User: The target is the bacterial phosphomevalonate dehydratase small subunit-like domain-containing protein.

Target sequence: MTAPQAAETFACHKISGGAASGEVLFSQDDICFYLCDPETGQVIEDGHCLHGVSVSGKILVFPSGKGSSVVQTDGLYQLAMRGNAPKAVVVQHPDTVLVATCIILDVPMVDRVEAAFYEQVKTGDTVQVDASSGVIQLIGRA

Starting binder sequence: DEEFYKEFYKFVKKKGIEKDSEFAYELYYLFDHLLEREANYEKENDIEPLEINKKLLDKLEQIFEFFV

Co-folded model of the target and the binder:
């Protein structure tokens, strides 16, 4: 008999392939990567829920990108050049600019993650995002 | 870079996207900006660029497949 346990894996939809493991960082607010300091990865946008928190090396989970222009792409490019990009991006509402940017810069990106992920995984937990296989795996809890 | 724009508009045509659509303009300016940014880094460079022009060409089909 298979026990109905809390999922340790969560299905998702591939946008940009690859796999990465890291600490989850949830943002309740939309992300514009141009409003991150490329030297530290810290969000510098006034009033942002992650203000002063670094996205560097994180599995970054947020509702949407924002910025309708090149600034989103330039922001992520600048972070990547300094080794401060997130390791993977998990979004609820992908947009053209963010999708293209992540594909170009080889940042794994997924959307349509099972609701259980948002219910069971918290900032500080460690996950593997395997965008190519469409699976997020909870590796460790904070 | 002339090769990039040739391939870009080849994919635009192949996918049946209007050349002057908002989608086509958005991607064009995104790519143009990245190519300019990489060129500036090569010029100023203490840091090796990500070779964005090669990545763009390799990724065009994937990007267009997602959106079309």
């Amino acid at each position: 008999m298979t026990a109905p346990q809390a999922a340790e894996t969560f299905a998702c939809h591939k946008i940009s392939g690859g796999a990465a493991s890291g600490e989850v960082l949830f943002s309740q607010d939309d992300i514009c990567f141009y409003l991150c300091d490329p030297e530290t990865g810290q969000v510098i946008e006034d009033g942002h829920c992650l203000h002063g928190v670094s996205v560097s090396g994180k599995i970054l989970v947020f509702p949407s990108g924002k910025g309708s222009s090149v600034v989103q792409t330039d922001g992520l490019y600048q972070l990547a050049m300094r080794g401060n990009a997130p390791k993977a991006v998990v979004v609820q509402h992908p947009d053209t600019v963010l999708v293209a940017t992540c594909i170009i810069l080889d940042v794994p990106m997924v959307d349509r993650v099972e609701a259980a992920f948002y219910e069971q995984v918290k900032t500080g937990d460690t996950v593997q995002v395997d965008a190519s296989s469409g699976v997020i795996q909870l590796i460790g809890r904070a | 870079d002339e090769e990039f724009y040739k391939e870009f508009y080849k994919f635009v045509k192949k996918k049946g996207i209007e050349k002057d659509s908002e989608f086509a303009y958005e991607l064009y300016y995104l790519f143009d900006h990245l190519l300019e940014r990489e060129a500036n880094y090569e010029k100023e460079n203490d840091i090796e660029p990500l070779e964005i022009n090669k990545k763009l060409l390799d990724k065009l089909e994937q990007i267009f497949e997602f959106f079309v």

Reply: Every structure and binding effect here is a computed prediction, plausible but not measured.

User: True or false: in the first round, replacing the binder's Leu30 to Val and His33 to Phe costs it some binding.

Reply: False; predicted binding improves greatly, and this becomes the reference. On the binder's second helix, Leu30 lies against the target's Thr73, whereas the smaller Val reaches Ser69, Val97 and Ala100. Phe33 gives up histidine's hydrogen bond to the target's Asp74 but still covers it and Val70. A closer nonpolar fit may explain the gain, though neither replacement is isolated.

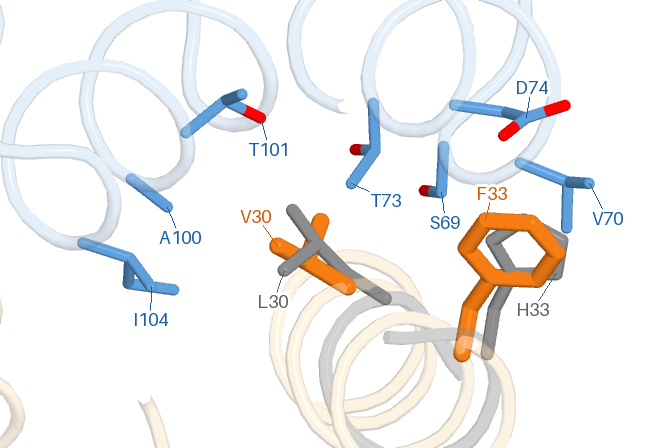
Leu30 to Val and His33 to Phe, old side chains gray and new ones orange, with target residues including Val70, Asp74 and Ala100 in blue. In every panel, a dashed line is a polar contact in that particular model; the text follows the consensus of the predictions, so the two can differ.

User: Do Phe33 to Leu, Lys59 to Glu and Gln62 to Arg undermine what the reference does well?

Reply: Yes, predicted binding weakens. On the third helix, Lys59 forms a salt bridge with the target's Asp106 and a hydrogen bond to the Ile103 backbone. Glu loses both and brings a like charge toward Asp106, a likely penalty. Leu33 trades the target's Val70 for Thr73, and Arg62 leaves Ile103 and only grazes Ile15.

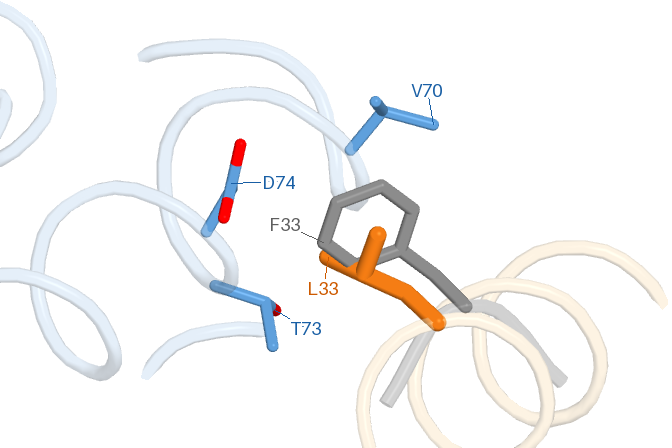
Phe33 to Leu beside the target's Val70, Thr73 and Asp74.

User: Are Glu26 to Gln, Arg37 to Gln and Ile52 to Phe harmful or helpful?

Reply: Neither, by prediction, so the reference stays. Gln26 adds the target's Thr96 but loses a backbone hydrogen bond to Ser69. Gln37 forfeits arginine's salt bridge to Asp74, and Phe52 leaves the target's Tyr77, Ile104 and Leu105. These contacts may be dispensable, or offset by gains elsewhere.

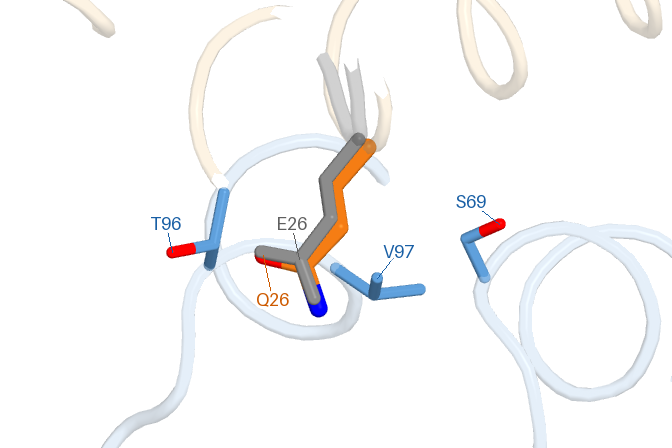
Glu26 to Gln near the target's Ser69, Thr96 and Val97.

User: Should I expect Tyr29 to Val, Glu38 to His and Leu50 to Val to leave binding intact, or change it?

Reply: Expect a change for the worse. Val29 gains contact with the target's Ser69 and His38 hydrogen-bonds to Tyr77, but the shorter Val50 loses leucine's hold on Tyr77 and Met81. That loss is an uncertain explanation, since it also occurs harmlessly in the previous round.

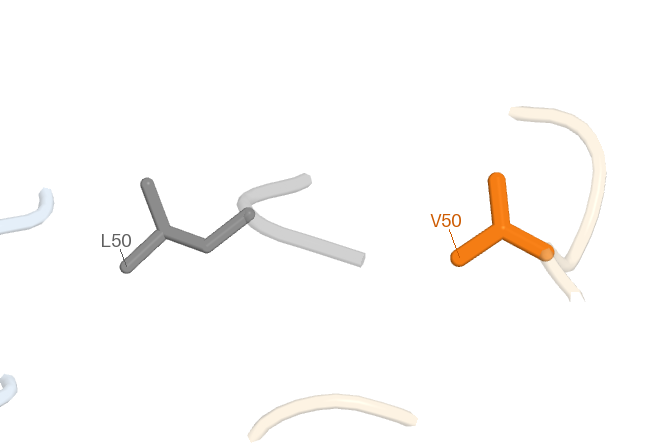
Leu50 to Val, with the old binder laid onto the new pose and no target residue close enough to draw.

User: With Phe23 to Trp and Val30 to Leu, does the binder hold the target less or more avidly than the reference?

Reply: Less avidly, the prediction says. The bulkier Trp23 loses phenylalanine's contact with the target's Thr96. Leu30 keeps Ser69 but exchanges Val97 and Ala100 for Thr73 and Ile104. This fits the idea that valine suits the site better, though Trp23 may share the blame.

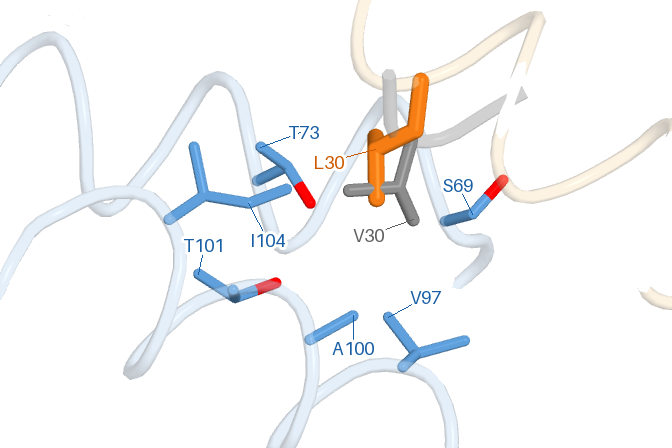
Val30 to Leu among the target's Thr73, Val97, Ala100 and Ile104.

User: Rate Glu26 to Leu and Tyr41 to Arg as modifications to binding.

Reply: Harmful, most likely, as modelled. Leu26 exchanges the target's Ser69 and Val97 for Thr96 and Ala100, while Arg41 loses tyrosine's contact with Met81. The whole binder shifts, pulling its Val30 off Val97, so the damage may extend beyond the replaced residues.

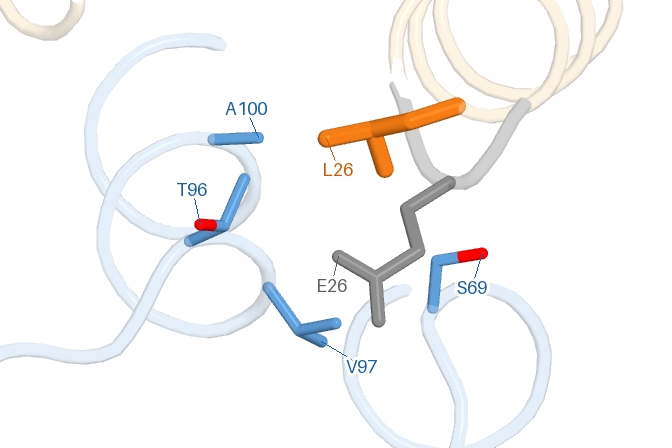
Glu26 to Leu near the target's Ser69, Thr96, Val97 and Ala100.

User: True or false: Phe66 to Trp costs the binder some binding.

Reply: False; it gains predicted binding and becomes the reference. Near the end of the third helix, Phe66 touches the target's His13, Ile15 and Val99. Trp leaves His13 but extends over Pro94, Asp95 and Thr96, while the binder's Phe67 loses its contacts. The broader ring probably covers this patch better.

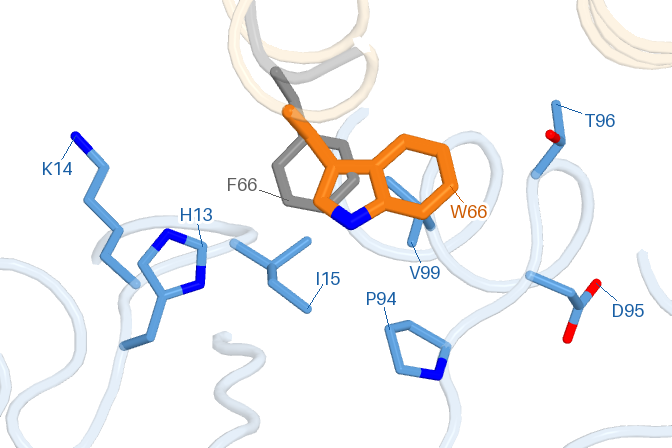
Phe66 to Trp beside the target's Ile15, Pro94, Asp95, Thr96 and Val99.

User: Do Glu26 to Gln, Arg37 to Lys and Glu38 to Phe undermine the reference?

Reply: No, they build on it in the prediction, and all carry forward. Gln26 keeps the target's Thr96 and Val97 and regains the backbone hydrogen bond to Ser69. Lys37 stays against Tyr77 without arginine's salt bridge. Where Glu38 only brushes Tyr77, Phe reaches the target's Ile104, a nonpolar pairing that may contribute.

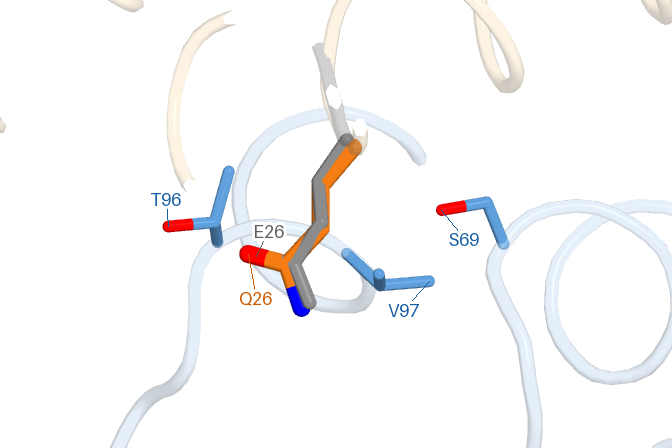
Glu26 to Gln with the target's Ser69, Thr96 and Val97.

User: Are Val30 to Lys and Ile63 to Met harmful or helpful?

Reply: Very harmful, by prediction, and no reliable bound arrangement emerges. In the reference, Val30 meets the target's Ser69, Val97 and Ala100, and Ile63 meets Ala100, Ile103 and Ile104. Burying a long, charged lysine there could be costly, but Met63 cannot be cleared.

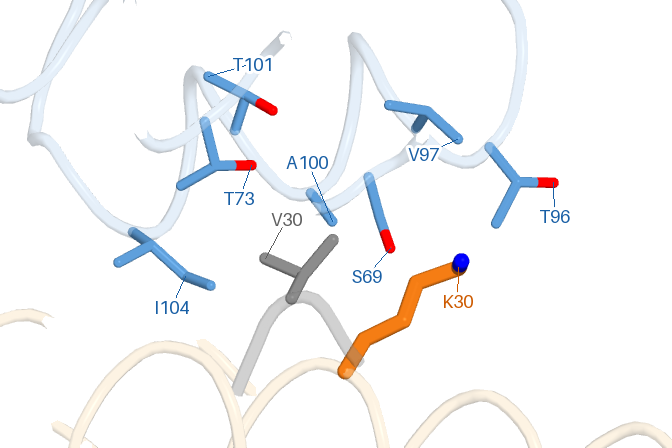
Val30 to Lys among the target's Ser69, Val97 and Ala100.

User: Should I expect Phe33 to Ala, Tyr41 to Leu and Ile63 to Gly to leave binding intact?

Reply: No, expect a large loss. Ala33 retains only a trace of phenylalanine's contact with the target's Val70, Thr73 and Asp74. Gly63 removes the side chain covering Ala100, Ile103 and Ile104, and may loosen its helix. Leu41's faint new touch on Tyr77 is unlikely to repay so much lost nonpolar surface.

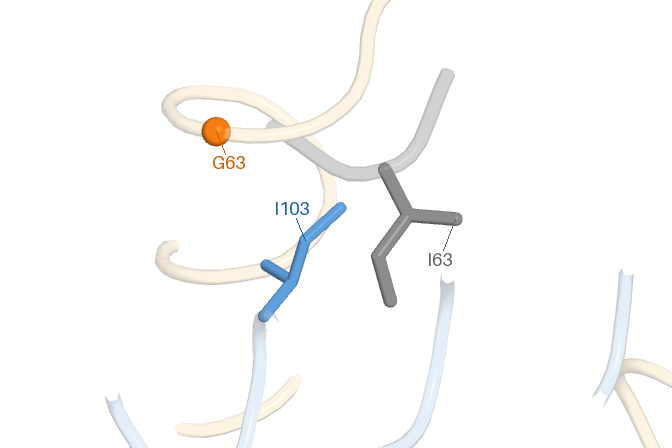
Ile63 to Gly near the target's Ile103, with the old binder laid onto the new pose.

User: Does the variant with Lys37 to Phe and Lys59 to Met bind less or more avidly?

Reply: Far less avidly, as modelled. Phe37 touches the target's Tyr77 just as lysine does. Met59 lies against Ala100, Ile103 and Ile104 but loses the Asp106 salt bridge and the hydrogen bond to Ile103's backbone. Nonpolar contact seems a poor substitute, although the binder's Gln26 and Val30 also lose contacts.

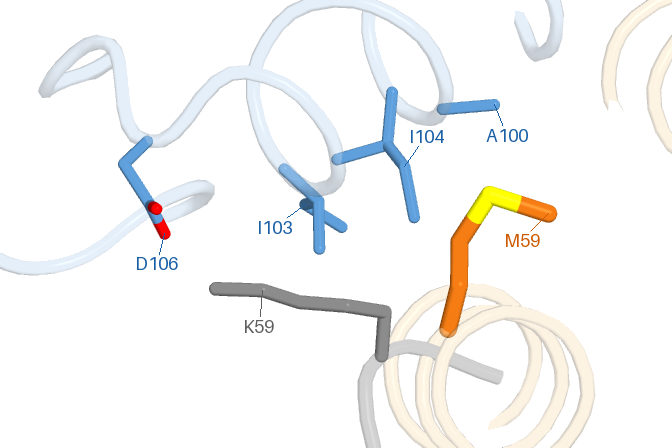
Lys59 to Met beside the target's Ala100, Ile103, Ile104 and Asp106.

User: Rate Gln26 to Ala, Phe33 to Leu and Leu56 to Gln.

Reply: Most likely very harmful to predicted binding. Ala26 keeps the target's Thr96 but loses Val97 and the bond to Ser69. Leu33 touches the same residues as Phe, and Gln56 loses only a faint contact with Ile104. These changes hardly explain so large a drop.

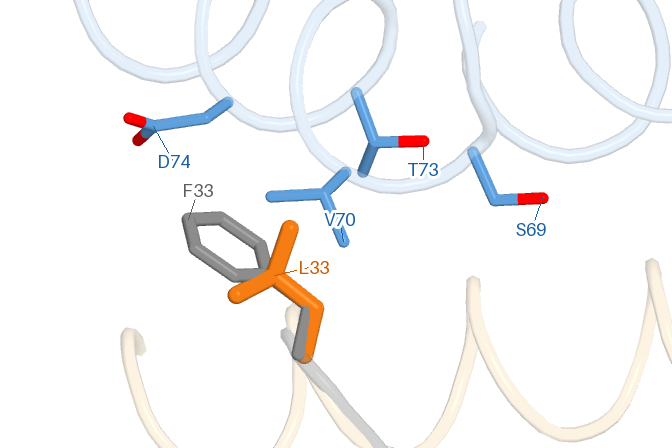
Phe33 to Leu beside the target's Val70, Thr73 and Asp74.

User: True or false: Tyr29 to Phe, Phe31 to Tyr and Phe33 to Ile cost some binding.

Reply: False; predicted binding rises, giving a new reference. Position 29 still skims the target's Ser69, and position 31 still meets Ile104. Ile33 keeps Val70 and Thr73 but leaves Asp74, which now forms a salt bridge with the binder's Lys37. That may help, though the bridge also appears in losing variants.

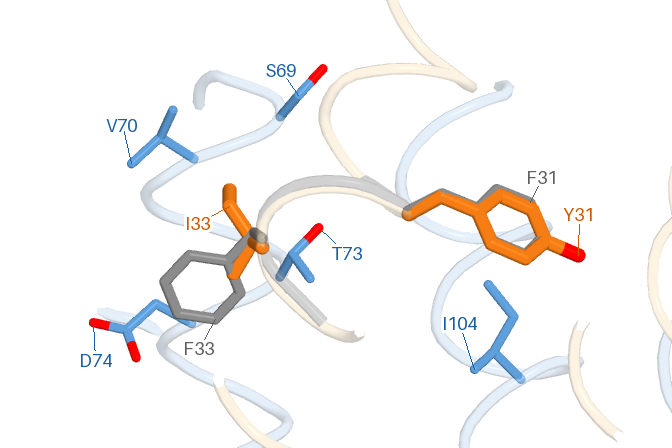
Phe33 to Ile and Phe31 to Tyr with the target's Val70, Thr73, Asp74 and Ile104.

User: Do Val30 to Ile, Leu34 to Met and Lys59 to Leu undermine the reference?

Reply: Yes, severely in the prediction, which finds no trustworthy placement for the binder. Val30's fit against the target's Val97 and Ala100, Leu34's against Thr73, Tyr77 and Ile104, and Lys59's pairing with Asp106 are all altered at once. Crowding or the missing charge could be responsible.

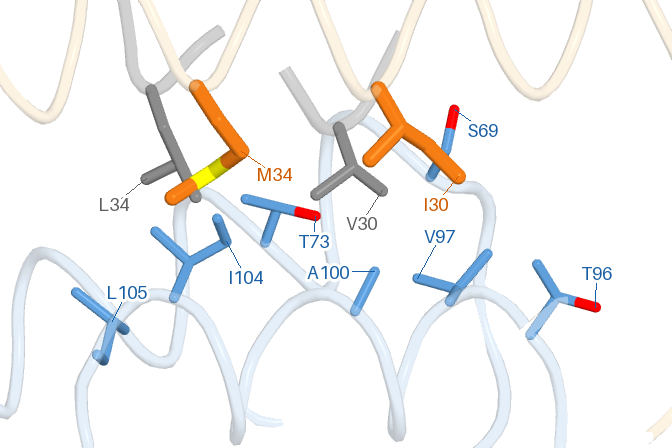
Val30 to Ile and Leu34 to Met near the target's Thr73, Val97, Ala100 and Ile104.

User: Are Val12 to Leu and Phe29 to Glu harmful or helpful?

Reply: Helpful, by prediction, and both enter the reference. Phe29 only skims the target's Ser69, whereas Glu contacts it and forms a hydrogen bond, a natural pairing for serine's hydroxyl. Position 12, on the first helix, has no lasting target contact either way, so any effect there is presumably indirect.

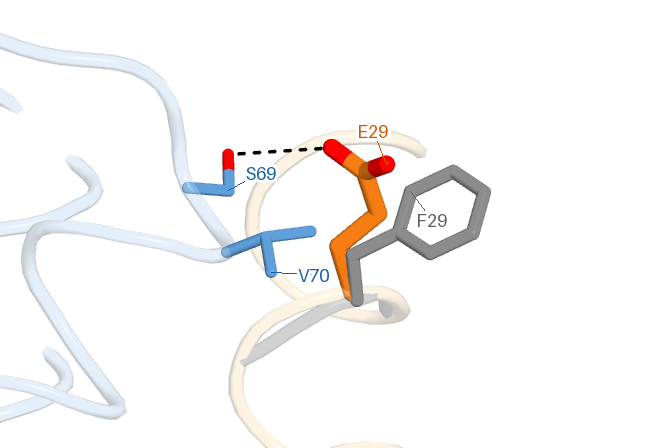
Phe29 to Glu beside the target's Ser69 and Val70.

User: Should I expect Ile33 to Phe, Ile63 to Thr and Trp66 to Phe to leave binding intact, or change it?

Reply: Expect a sharp change for the worse. The smaller, polar Thr63 keeps the target's Ala100 but loses Ile103 and Ile104. Phe66 gives up Asp95 and Thr96. Phe33 returns to Asp74, and the binder's Lys37 loses its salt bridge there. Each could contribute.

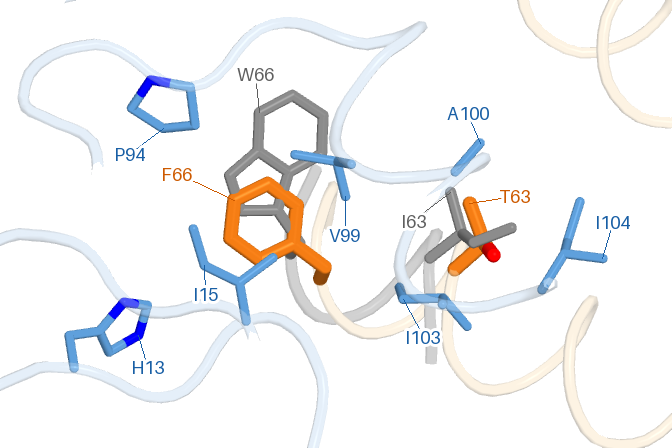
Trp66 to Phe and Ile63 to Thr near the target's Ile15, Val99, Ala100 and Ile103.

User: With Phe23 to Met and Tyr41 to Arg, is binding less or more avid?

Reply: Far less avid, the prediction says. Met23 only grazes the target's Thr96, on which phenylalanine rests, while Arg41 keeps tyrosine's contact with Met81. Losing both aromatic rings may matter, but the contacts do not account for the size of the fall.

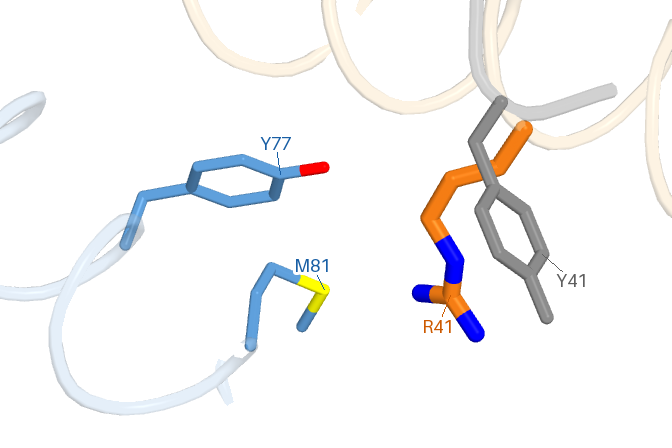
Tyr41 to Arg beside the target's Tyr77 and Met81.

User: Rate Tyr31 to Phe, Tyr41 to Arg and Leu57 to Met.

Reply: Harmful, most likely, as modelled. Phe31 still meets the target's Ile104, Arg41 still meets Met81, and position 57 has no lasting target contact, so the contacts offer no explanation. Every variant with Arg41 fares worse, which makes it suspect, but it never appears alone.

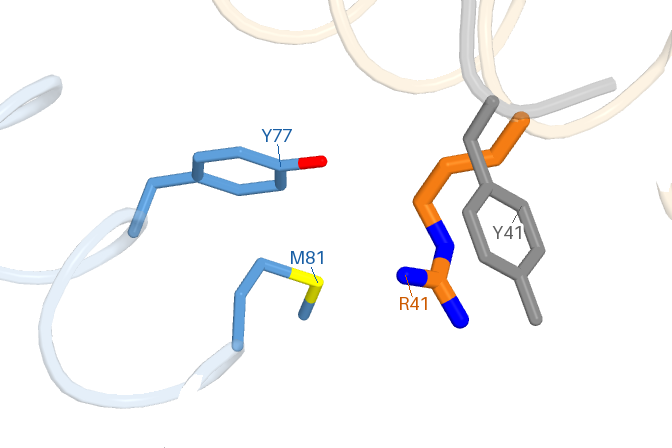
Tyr41 to Arg with the target's Tyr77 and Met81.

User: True or false: Trp66 to Phe, alone, costs some binding.

Reply: True, much predicted binding is lost. Phe keeps the target's Ile15, Pro94 and Val99 and gains His13, but no longer reaches Asp95 or Thr96. The binder's Phe67 takes over Thr96, apparently without making up for tryptophan's wider coverage.

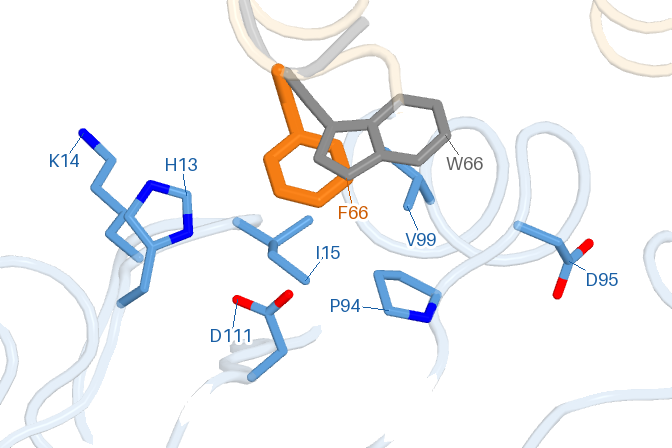
Trp66 to Phe near the target's His13, Ile15, Pro94, Asp95 and Val99.

User: Which design is best overall?

Reply: The reference formed by Val12 to Leu and Phe29 to Glu, predicted to bind far better than the start, with a confidently modelled interface. It also carries Gln26, Val30, Tyr31, Ile33, Lys37, Phe38 and Trp66.

Its sequence is: DEEFYKEFYKFLKKKGIEKDSEFAYQLYEVYDILLEKFANYEKENDIEPLEINKKLLDKLEQIFEWFV

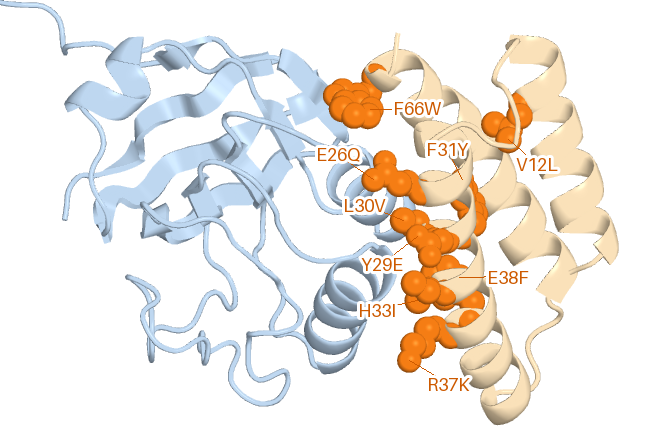
The final complex, with the target pale blue, the binder pale orange and side chains that differ from the start as orange spheres.

User: What does this target want from a binder?

Reply: The predictions favor nonpolar side chains on the binder's second and third helices, edged by polar partners. The firmest preference, tested alone in both directions, is Trp66 over the target's Ile15, Pro94 to Thr96, and Val99.

The rest is inferred from combined replacements. The predictions favor a compact Val30 against the target's Val97 and Ala100, Ile33 against Val70 and Thr73, and Leu34 and Ile63 around Ile104. Aromatic rings at binder positions 23, 31, 38 and 41 cover the target's Thr96, Ile104, Tyr77 and Met81. Among polar residues, they favor Lys59 for the target's Asp106 and Ile103 backbone, Glu29 for Ser69, and Gln26 beside Thr96 and Val97. Lys37 pairs with Asp74, though that bridge seems less essential.

They argue against going back to Phe66, enlarging or charging position 30, shrinking Ile63, removing the positive charge at 59, and placing arginine at 41.